The target is a bacterial CRISPR-associated protein, or possibly one domain of it.

Target sequence: MKVWISTVGWSSFAVINPLWAACFLEEEKFIPDKVILLNNQDQNEIVKANYKIVESWVKTILIEYGIENPIINSVEANENNMKEYFETFKMVYEEHEKDNVAIDMTPGRKFMSGIAMWLASQPNSNIEKLYYLQLWGQEYQNLPFIKIPLIKQKLINVKGLMRKDD

Starting minibinder: HLSEEQQKQLRINYRLLKKFDKQNPLVNKFNRSEGGSPEERAEALEELQDYDLPKDDDDEPYDPADERRLLQWVR

Predicted complex (target, then binder):
């Protein structure tokens, strides 16, 4: 099973676009069967609406790219407690240690990216892709992938950079 | 001329572009409903939640400007 792990926050397309790029691009292609969204279950209506938008887009994109029945799970994660957040992230990863895992670091806070990099650096890690979608222009924030010129965005697999240091 | 992969990407991303065109006004309506009546906000949220129902795309107007933009985007 191919599993995508990401976070949900204030920007829906920051979550959607890296997955879209991974389905679209030939070089760093990863089309997951299952997406796990770490979600701080907040009563904020904007965050709740963003989750529904992300869920709808992720399902639609994966179906368009050939996944017959994509699985999208929300996992509650307390972003205000780094220890709890780390344990939740680690638990989610460990539940899928027999799967092909991609972690997307594009959305979320800096410490979440640190956790992702730490998990990817562990001995015998099976994380295949560690993604970050770089943008060259703040005007492209909150735009869908296809409205950002391809020369103004780049999907980076940080896992590949880590191997070059060997 | 386009490769098979480029033609596939064009078809997929044209449909995804049309999803955005339909959804974006609903997102904007929901955002503007902040500070409005509870009824206005509930209606905007309901419309946004109903957006994802399948539609017959055969009735969707073809837009050659959108196709040209995607062709340039795909290169």
């Amino acid at each position: 099973m191919k599993v995508w792990i990401s976070t949900v926050g204030w920007s829906s397309f920051a979550v959607i676009n890296p997955l879209w790029a991974a389905c679209f691009l030939e070089e760093e292609k990863f089309i997951p069967d299952k997406v796990i969204l770490l979600n701080n279950q907040d009563q904020n209506e904007i965050v709740k609406a963003n989750y529904k938008i992300v869920e709808s887009w992720v399902k639609t994109i994966l179906i368009e790219y050939g996944i017959e029945n994509p699985i999208i799970n929300s996992v509650e994660a307390n972003e205000n407690n780094m220890k709890e957040y780390f344990e939740t992230f680690k638990m989610v990863y460990e539940e899928h240690e027999k799967d092909n895992v991609a972690i997307d670091m594009t959305p979320g806070r800096k410490f979440m990216s640190g956790i992702a990099m730490w998990l990817a650096s562990q001995p015998n890690s099976n994380i295949e892709k560690l993604y970050y979608l770089q943008l060259w222009g703040q005007e492209y924030q909150n735009l869908p992938f296809i409205k950002i010129p391809l020369i103004k965005q780049k999907l980076i697999n940080v896992k590949g950079l880590m191997r070059k240091d060997d | 001329h386009l490769s098979e992969e480029q033609q596939k990407q064009l078809r997929i991303n044209y449909r995804l572009l049309k999803k955005f065109d339909k959804q974006n006004p609903l997102v904007n309506k929901f955002n503007r409903s902040e500070g409005g009546s509870p009824e206005e906000r509930a209606e905007a949220l309901e419309e946004l939640q109903d957006y994802d129902l399948p539609k017959d795309d055969d009735d969707e107007p073809y837009d050659p400007a959108d196709e040209r933009r995607l062709l340039q985007w795909v290169r």

All structures here are computed models, and the effects on binding are estimates that no experiment has tested.

## Step 1: Binder position 16

Mutating leucine 16 to isoleucine is predicted to weaken binding greatly. Leu16, in the binder's first helix, packs against the target's Trp20, Trp57 and Ile61, whereas the mutant has no reliable binding pose. Isoleucine is equally hydrophobic but branches closer to the backbone, which suggests that this site is sensitive to shape. The starting design remains the template on which mutations are made.

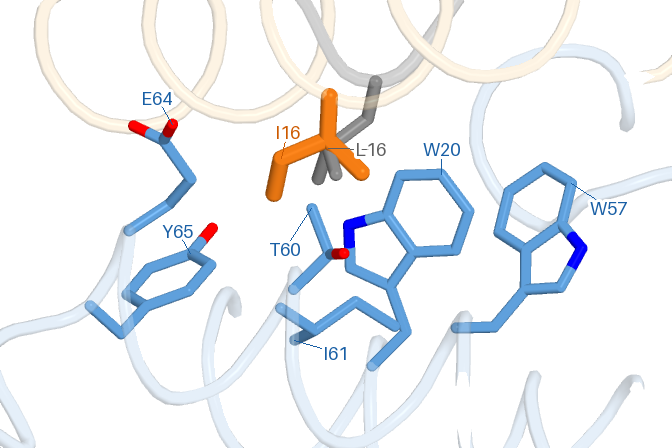
Leucine 16 to isoleucine near target Trp20, Trp57 and Ile61, with the old side chain gray, the new one orange and target residues blue. Dashes in these pictures mark polar contacts in a single prediction; only those that persist from model to model count as bonds in the text.

## Step 2: Binder position 13

Changing asparagine 13 to phenylalanine is predicted to be strongly deleterious, and the template is unchanged. Asn13, also in the first helix, hydrogen-bonds to the target's Trp20 and Tyr65 and rests against its Ile146. The mutant cannot be placed with confidence. Phenylalanine is bulkier and cannot make those bonds, so the aromatic surroundings probably call for a small polar partner.

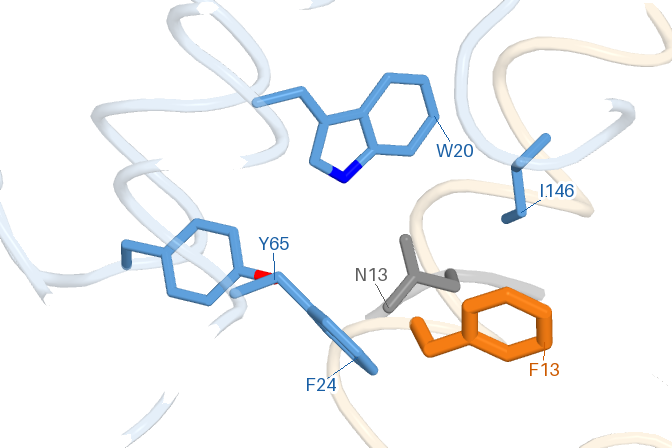
Asparagine 13 to phenylalanine, with target Trp20, Phe24, Tyr65 and Ile146.

## Step 3: Binder position 16

With leucine 16 changed to lysine, the design ranks far lower. No dependable pose replaces the packing of Leu16 on the target's Trp20, Trp57 and Ile61. Burying a charge among such residues is usually costly. Taken with isoleucine, this implies a need for both leucine's nonpolar character and its shape, and the template keeps it.

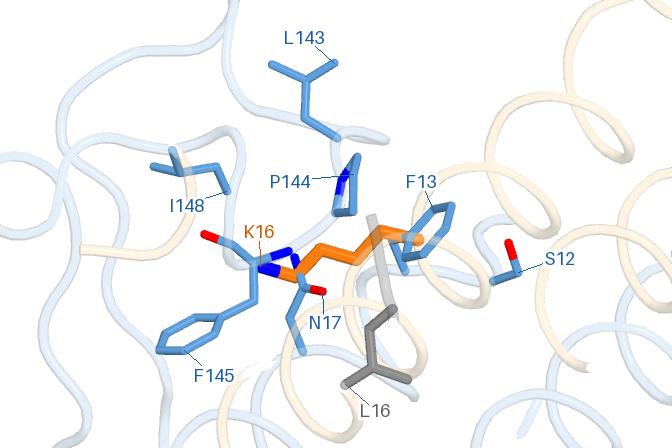
Leucine 16 to lysine, overlaid on the earlier design's pose, with target residues including Phe13, Pro144 and Phe145.

## Step 4: Binder position 41

The mutation of arginine 41 to tyrosine is predicted to weaken binding sharply and is discarded. Arg41, in the second helix, has no consistent contact with the target at this stage, and the mutant's pose is uncertain. The contacts do not explain the loss.

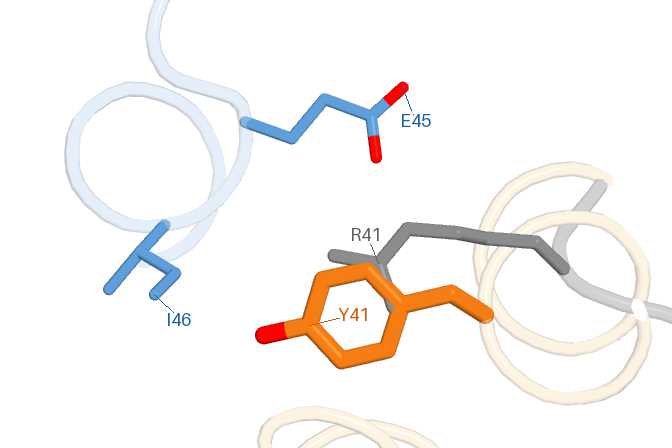
Arginine 41 to tyrosine, overlaid on the earlier design's pose, with target Glu45 and Ile46.

## Step 5: Binder position 12

Changing isoleucine 12 to leucine ranks lower, so the template stands. From the first helix, Ile12 lies against the target's Glu64 and Tyr65, while the leucine variant lacks a trustworthy pose. This exchange of isomers reverses that of step 1, and again the likely issue is how the branching fits the surface.

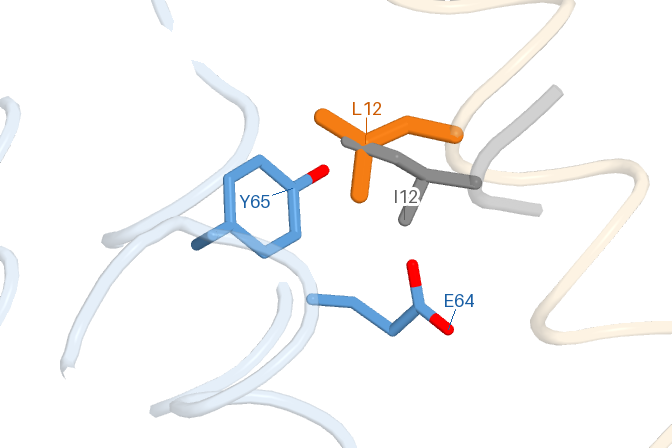
Isoleucine 12 to leucine, with target Glu64 and Tyr65.

## Step 6: Binder position 19

Mutating lysine 19 to arginine is predicted to be highly deleterious. Lys19, in the first helix, hydrogen-bonds to the target's Ser56 and lies along its Trp57 and Thr60. With arginine, no clear binding mode emerges. The charge is conserved, so the broad, flat guanidinium group may fit poorly where the slimmer lysine lies. Lysine stays.

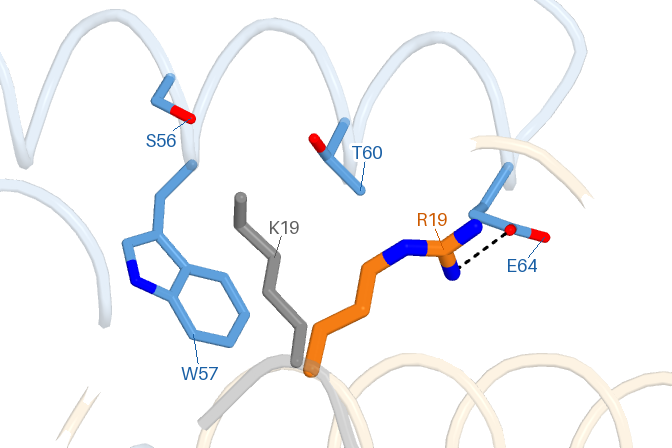
Lysine 19 to arginine, with target Ser56, Trp57 and Thr60.

## Step 7: Binder position 70

The change of leucine 70 to valine is predicted to be neutral. Leu70, in the third helix, packs on the target's Ile146, which the shorter valine only grazes. Meanwhile, binder Trp73 gains a hydrogen bond to the backbone of Ile146. Either the packing matters little or the new bond offsets its loss. The template retains leucine.

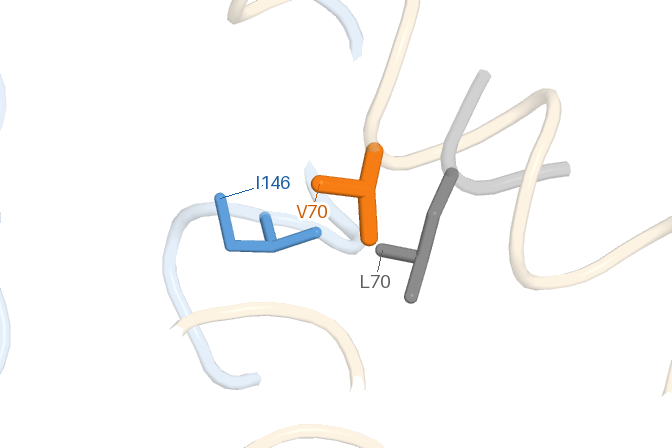
Leucine 70 to valine, with target Ile146.

## Step 8: Binder position 20

Changing phenylalanine 20 to tyrosine is predicted to strengthen binding. Both rings, projecting from the first helix, pack against the target's Phe13, Trp57, Pro144 and Lys147. The added hydroxyl makes no evident hydrogen bond, but binder Leu53 now reaches target Trp57. A small adjustment in seating may underlie the gain, although the contacts do not settle this. The Tyr20 design becomes the template.

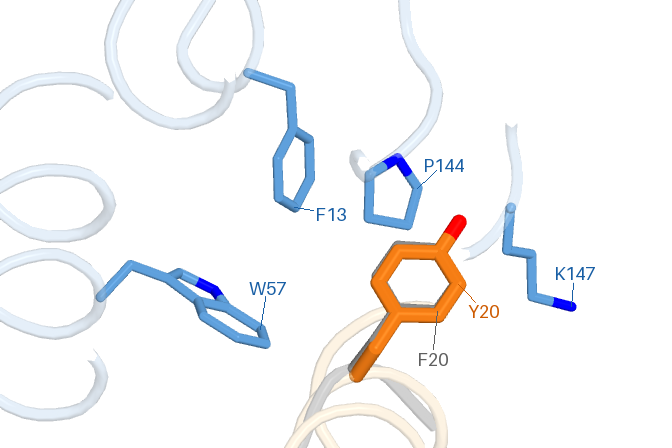
Phenylalanine 20 to tyrosine, with target Phe13, Trp57, Pro144 and Lys147.

## Step 9: Binder position 54

The mutation of proline 54 to leucine is predicted to be beneficial. Pro54 sits in a loop and makes no lasting contact, whereas leucine extends to the target's Lys59 and Thr60. Binder Leu16 also gains packing on target Glu64. Lysine's hydrocarbon stem and threonine's methyl group offer nonpolar surface, and covering it plausibly enlarges the interface. Leu54 joins Tyr20 in the template.

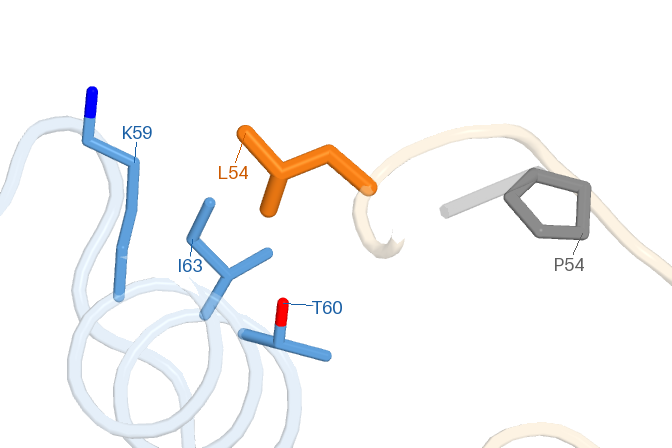
Proline 54 to leucine, with the old binder overlaid on the new pose beside target Lys59, Thr60 and Ile63.

## Step 10: Binder position 12

With isoleucine 12 changed to lysine, the design ranks far below the template and is set aside. Lysine still packs on the target's Glu64 and Tyr65 but forms no salt bridge with the glutamate. Binder Glu5 loses a salt bridge to target Lys29, and binder Gln9 loses its hydrogen bond to the backbone of target Phe24. Binder Leu70 and Val74 gain packing on target Ile146 and Leu150, respectively, apparently without compensating. Isoleucine's shape may help seat this end of the first helix.

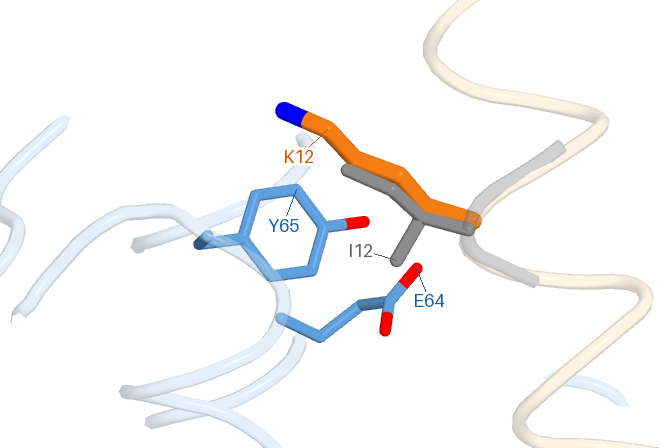
Isoleucine 12 to lysine, with target Glu64 and Tyr65.

## Step 11: Binder position 73

Mutating tryptophan 73 to methionine ranks higher. Trp73, in the third helix, packs on the target's Phe24, Phe145, Ile146 and Leu150 and hydrogen-bonds to the backbone of its Ile148. Methionine gives up that bond and Phe24 but keeps the rest. Elsewhere, binder Asn13 gains packing on target Phe24, binder Leu17 on target Lys147, and binder Leu53 on target Thr60. The smaller, flexible side chain may let the binder settle more closely overall. Met73 enters the template.

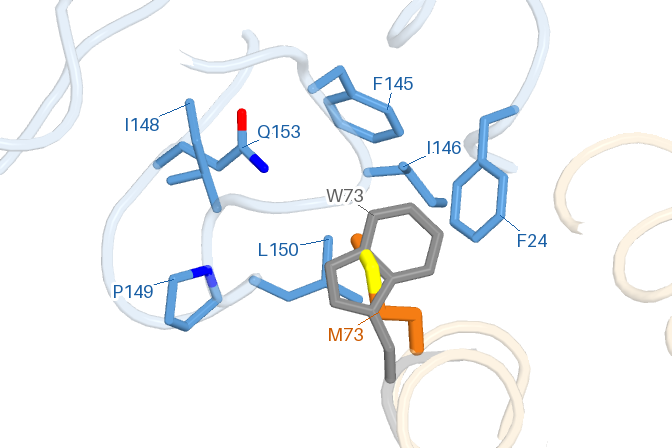
Tryptophan 73 to methionine, with target Phe24, Phe145, Ile146, Ile148 and Leu150.

## Step 12: Binder position 9

Changing glutamine 9 to lysine is predicted to weaken binding. Gln9, in the first helix, packs on the target's Phe24 and Tyr65 and hydrogen-bonds to both, in the case of Phe24 through the backbone. Lysine preserves the Phe24 interactions and adds a salt bridge to target Glu26, but it loses Tyr65 and comes close to the positively charged target Lys29. These costs seem to outweigh the new ion pair, and the template keeps glutamine.

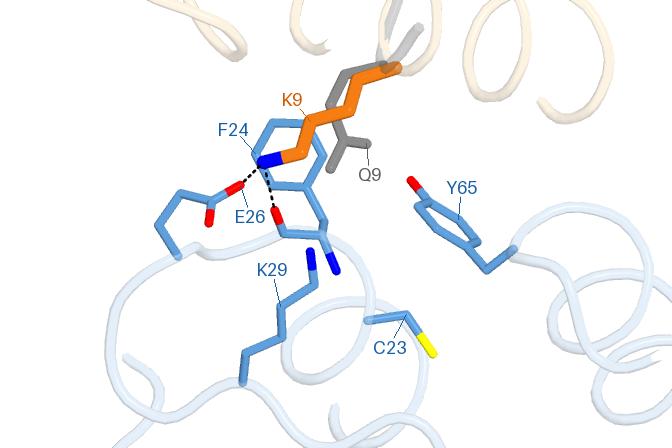
Glutamine 9 to lysine, with target Phe24, Glu26, Lys29 and Tyr65.

## Step 13: Binder position 53

The mutation of leucine 53 to proline leaves predicted binding about the same. This loop residue keeps its packing on the target's Ser56 and Trp57 but loses Thr60. Binder Leu54 trades its own packing on Thr60 for a backbone hydrogen bond to it. In addition, binder Asp52 hydrogen-bonds to Ser56, and binder Lys19 packs on Trp57. The loop seems able to exchange contacts at little net cost. Leu53 stays.

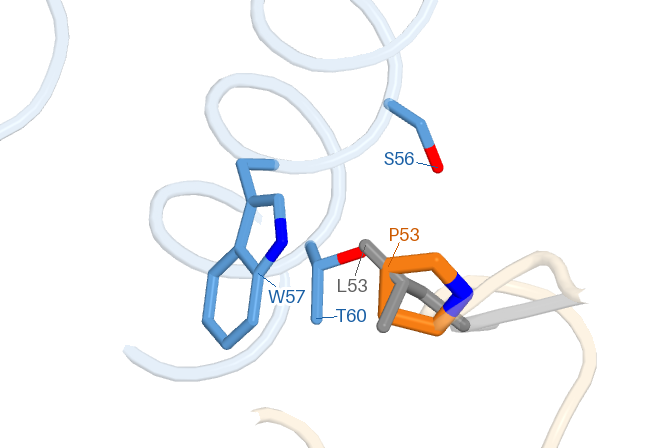
Leucine 53 to proline, with target Ser56, Trp57 and Thr60.

## Step 14: Binder position 12

Changing isoleucine 12 to asparagine is predicted to be severely deleterious and is not adopted. In place of packing on the target's Glu64 and Tyr65, there is no well-defined pose. Leucine, lysine and asparagine all rank below isoleucine, the polar residues by more, which suggests that nonpolar character and exact shape both count here.

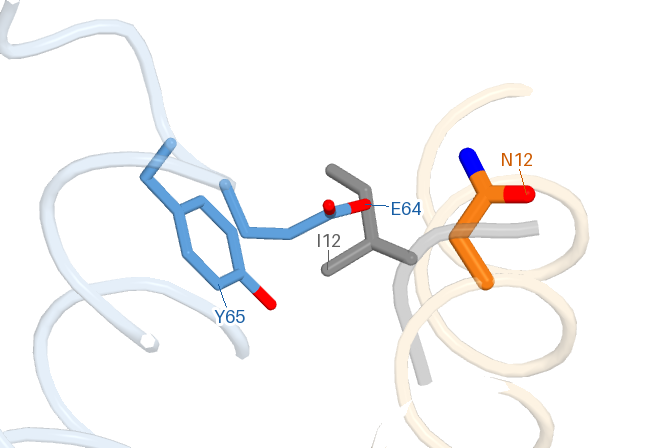
Isoleucine 12 to asparagine, with target Glu64 and Tyr65.

## Step 15: Binder position 41

Mutating arginine 41 to glutamate ranks far lower, leaving the template as it is. Arg41 now forms a salt bridge with the target's Glu45, and glutamate makes no stable contact, although binder Asp21 gains a salt bridge to target Lys147. A positive charge may suit the neighborhood of Glu45. However, tyrosine also ranked far lower when the template had no bridge, so that bond alone cannot explain the preference.

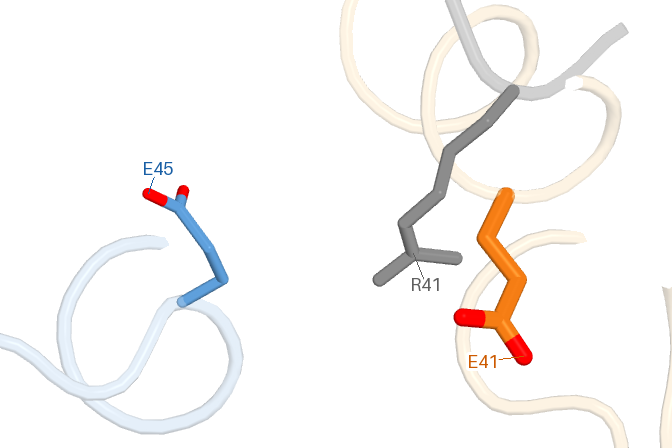
Arginine 41 to glutamate, with target Glu45.

## Step 16: Binder position 5

The change of glutamate 5 to leucine is predicted to be neutral, and glutamate is retained. Glu5, early in the first helix, only brushes the target's Lys29, while leucine packs on its Glu26. The salt bridge between binder Arg41 and target Glu45 disappears. Position 5 seems to be a tolerant edge site, and the bridge appears dispensable in this variant.

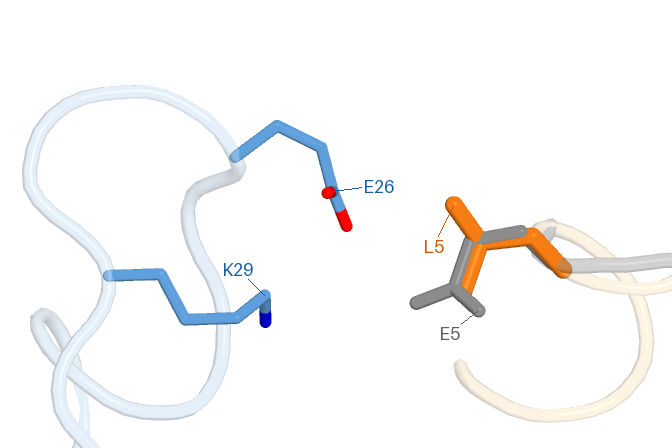
Glutamate 5 to leucine, with target Glu26 and Lys29.

## Step 17: Binder position 20

Changing tyrosine 20 to isoleucine is predicted to weaken binding substantially. Isoleucine keeps the target's Trp57 and Pro144 and picks up its Trp20, but loses its Phe13 and Lys147. Binder Asp21 gains a salt bridge to Lys147, and binder Leu45 and Leu48 gain packing on target Ala49 and Ile53, respectively. These additions apparently cannot replace an aromatic ring that spans the site, as both phenylalanine and tyrosine do. Tyr20 stays.

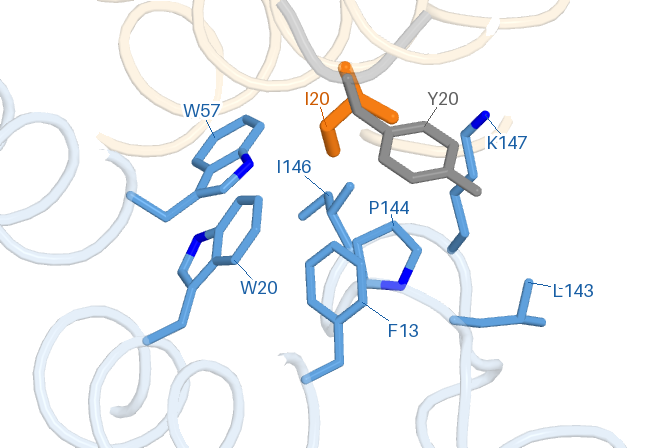
Tyrosine 20 to isoleucine, with target Phe13, Trp20, Trp57, Pro144 and Lys147.

## The final design

The best design is the template from step 11, which carries phenylalanine 20 to tyrosine, proline 54 to leucine and tryptophan 73 to methionine. It ranks far higher than the starting design, and its interface is modeled with confidence.

Final sequence: HLSEEQQKQLRINYRLLKKYDKQNPLVNKFNRSEGGSPEERAEALEELQDYDLLKDDDDEPYDPADERRLLQMVR

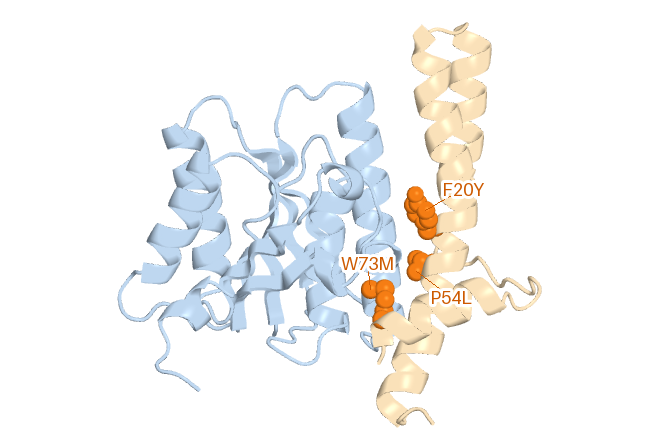
The whole final complex, with the target pale blue, the binder pale orange and the side chains that differ from the start as orange spheres.

## What the target wants from a binder

The predictions favor a closely fitted first helix as the core of the interface. Binder position 16 prefers leucine against target Trp20, Trp57 and Ile61, and position 12 prefers isoleucine against target Glu64 and Tyr65. Position 20 calls for an aromatic ring, best of those tried as tyrosine, reaching from target Phe13 to Lys147. Neutral amides suit positions 9 and 13, where glutamine and asparagine hydrogen-bond to target Tyr65 and to the target's Phe24 backbone and Trp20, respectively.

Around this core, the predictions favor leucine at binder position 54, covering target Lys59 and Thr60, and methionine over tryptophan at position 73, against target Phe145, Ile146 and Leu150. Lysine at 19 and arginine at 41 are worth keeping, though the reasons are less certain. Binder positions 5, 53 and 70 tolerate the mutations tried.

The models argue against polar residues at binder position 12, a charge at 16, a bulky ring at 13, a positive charge at 9 near target Lys29, and loss of the ring at 20. They also advise against assuming that a conservative mutation is harmless, since even swapping leucine and isoleucine in the core is predicted to weaken binding.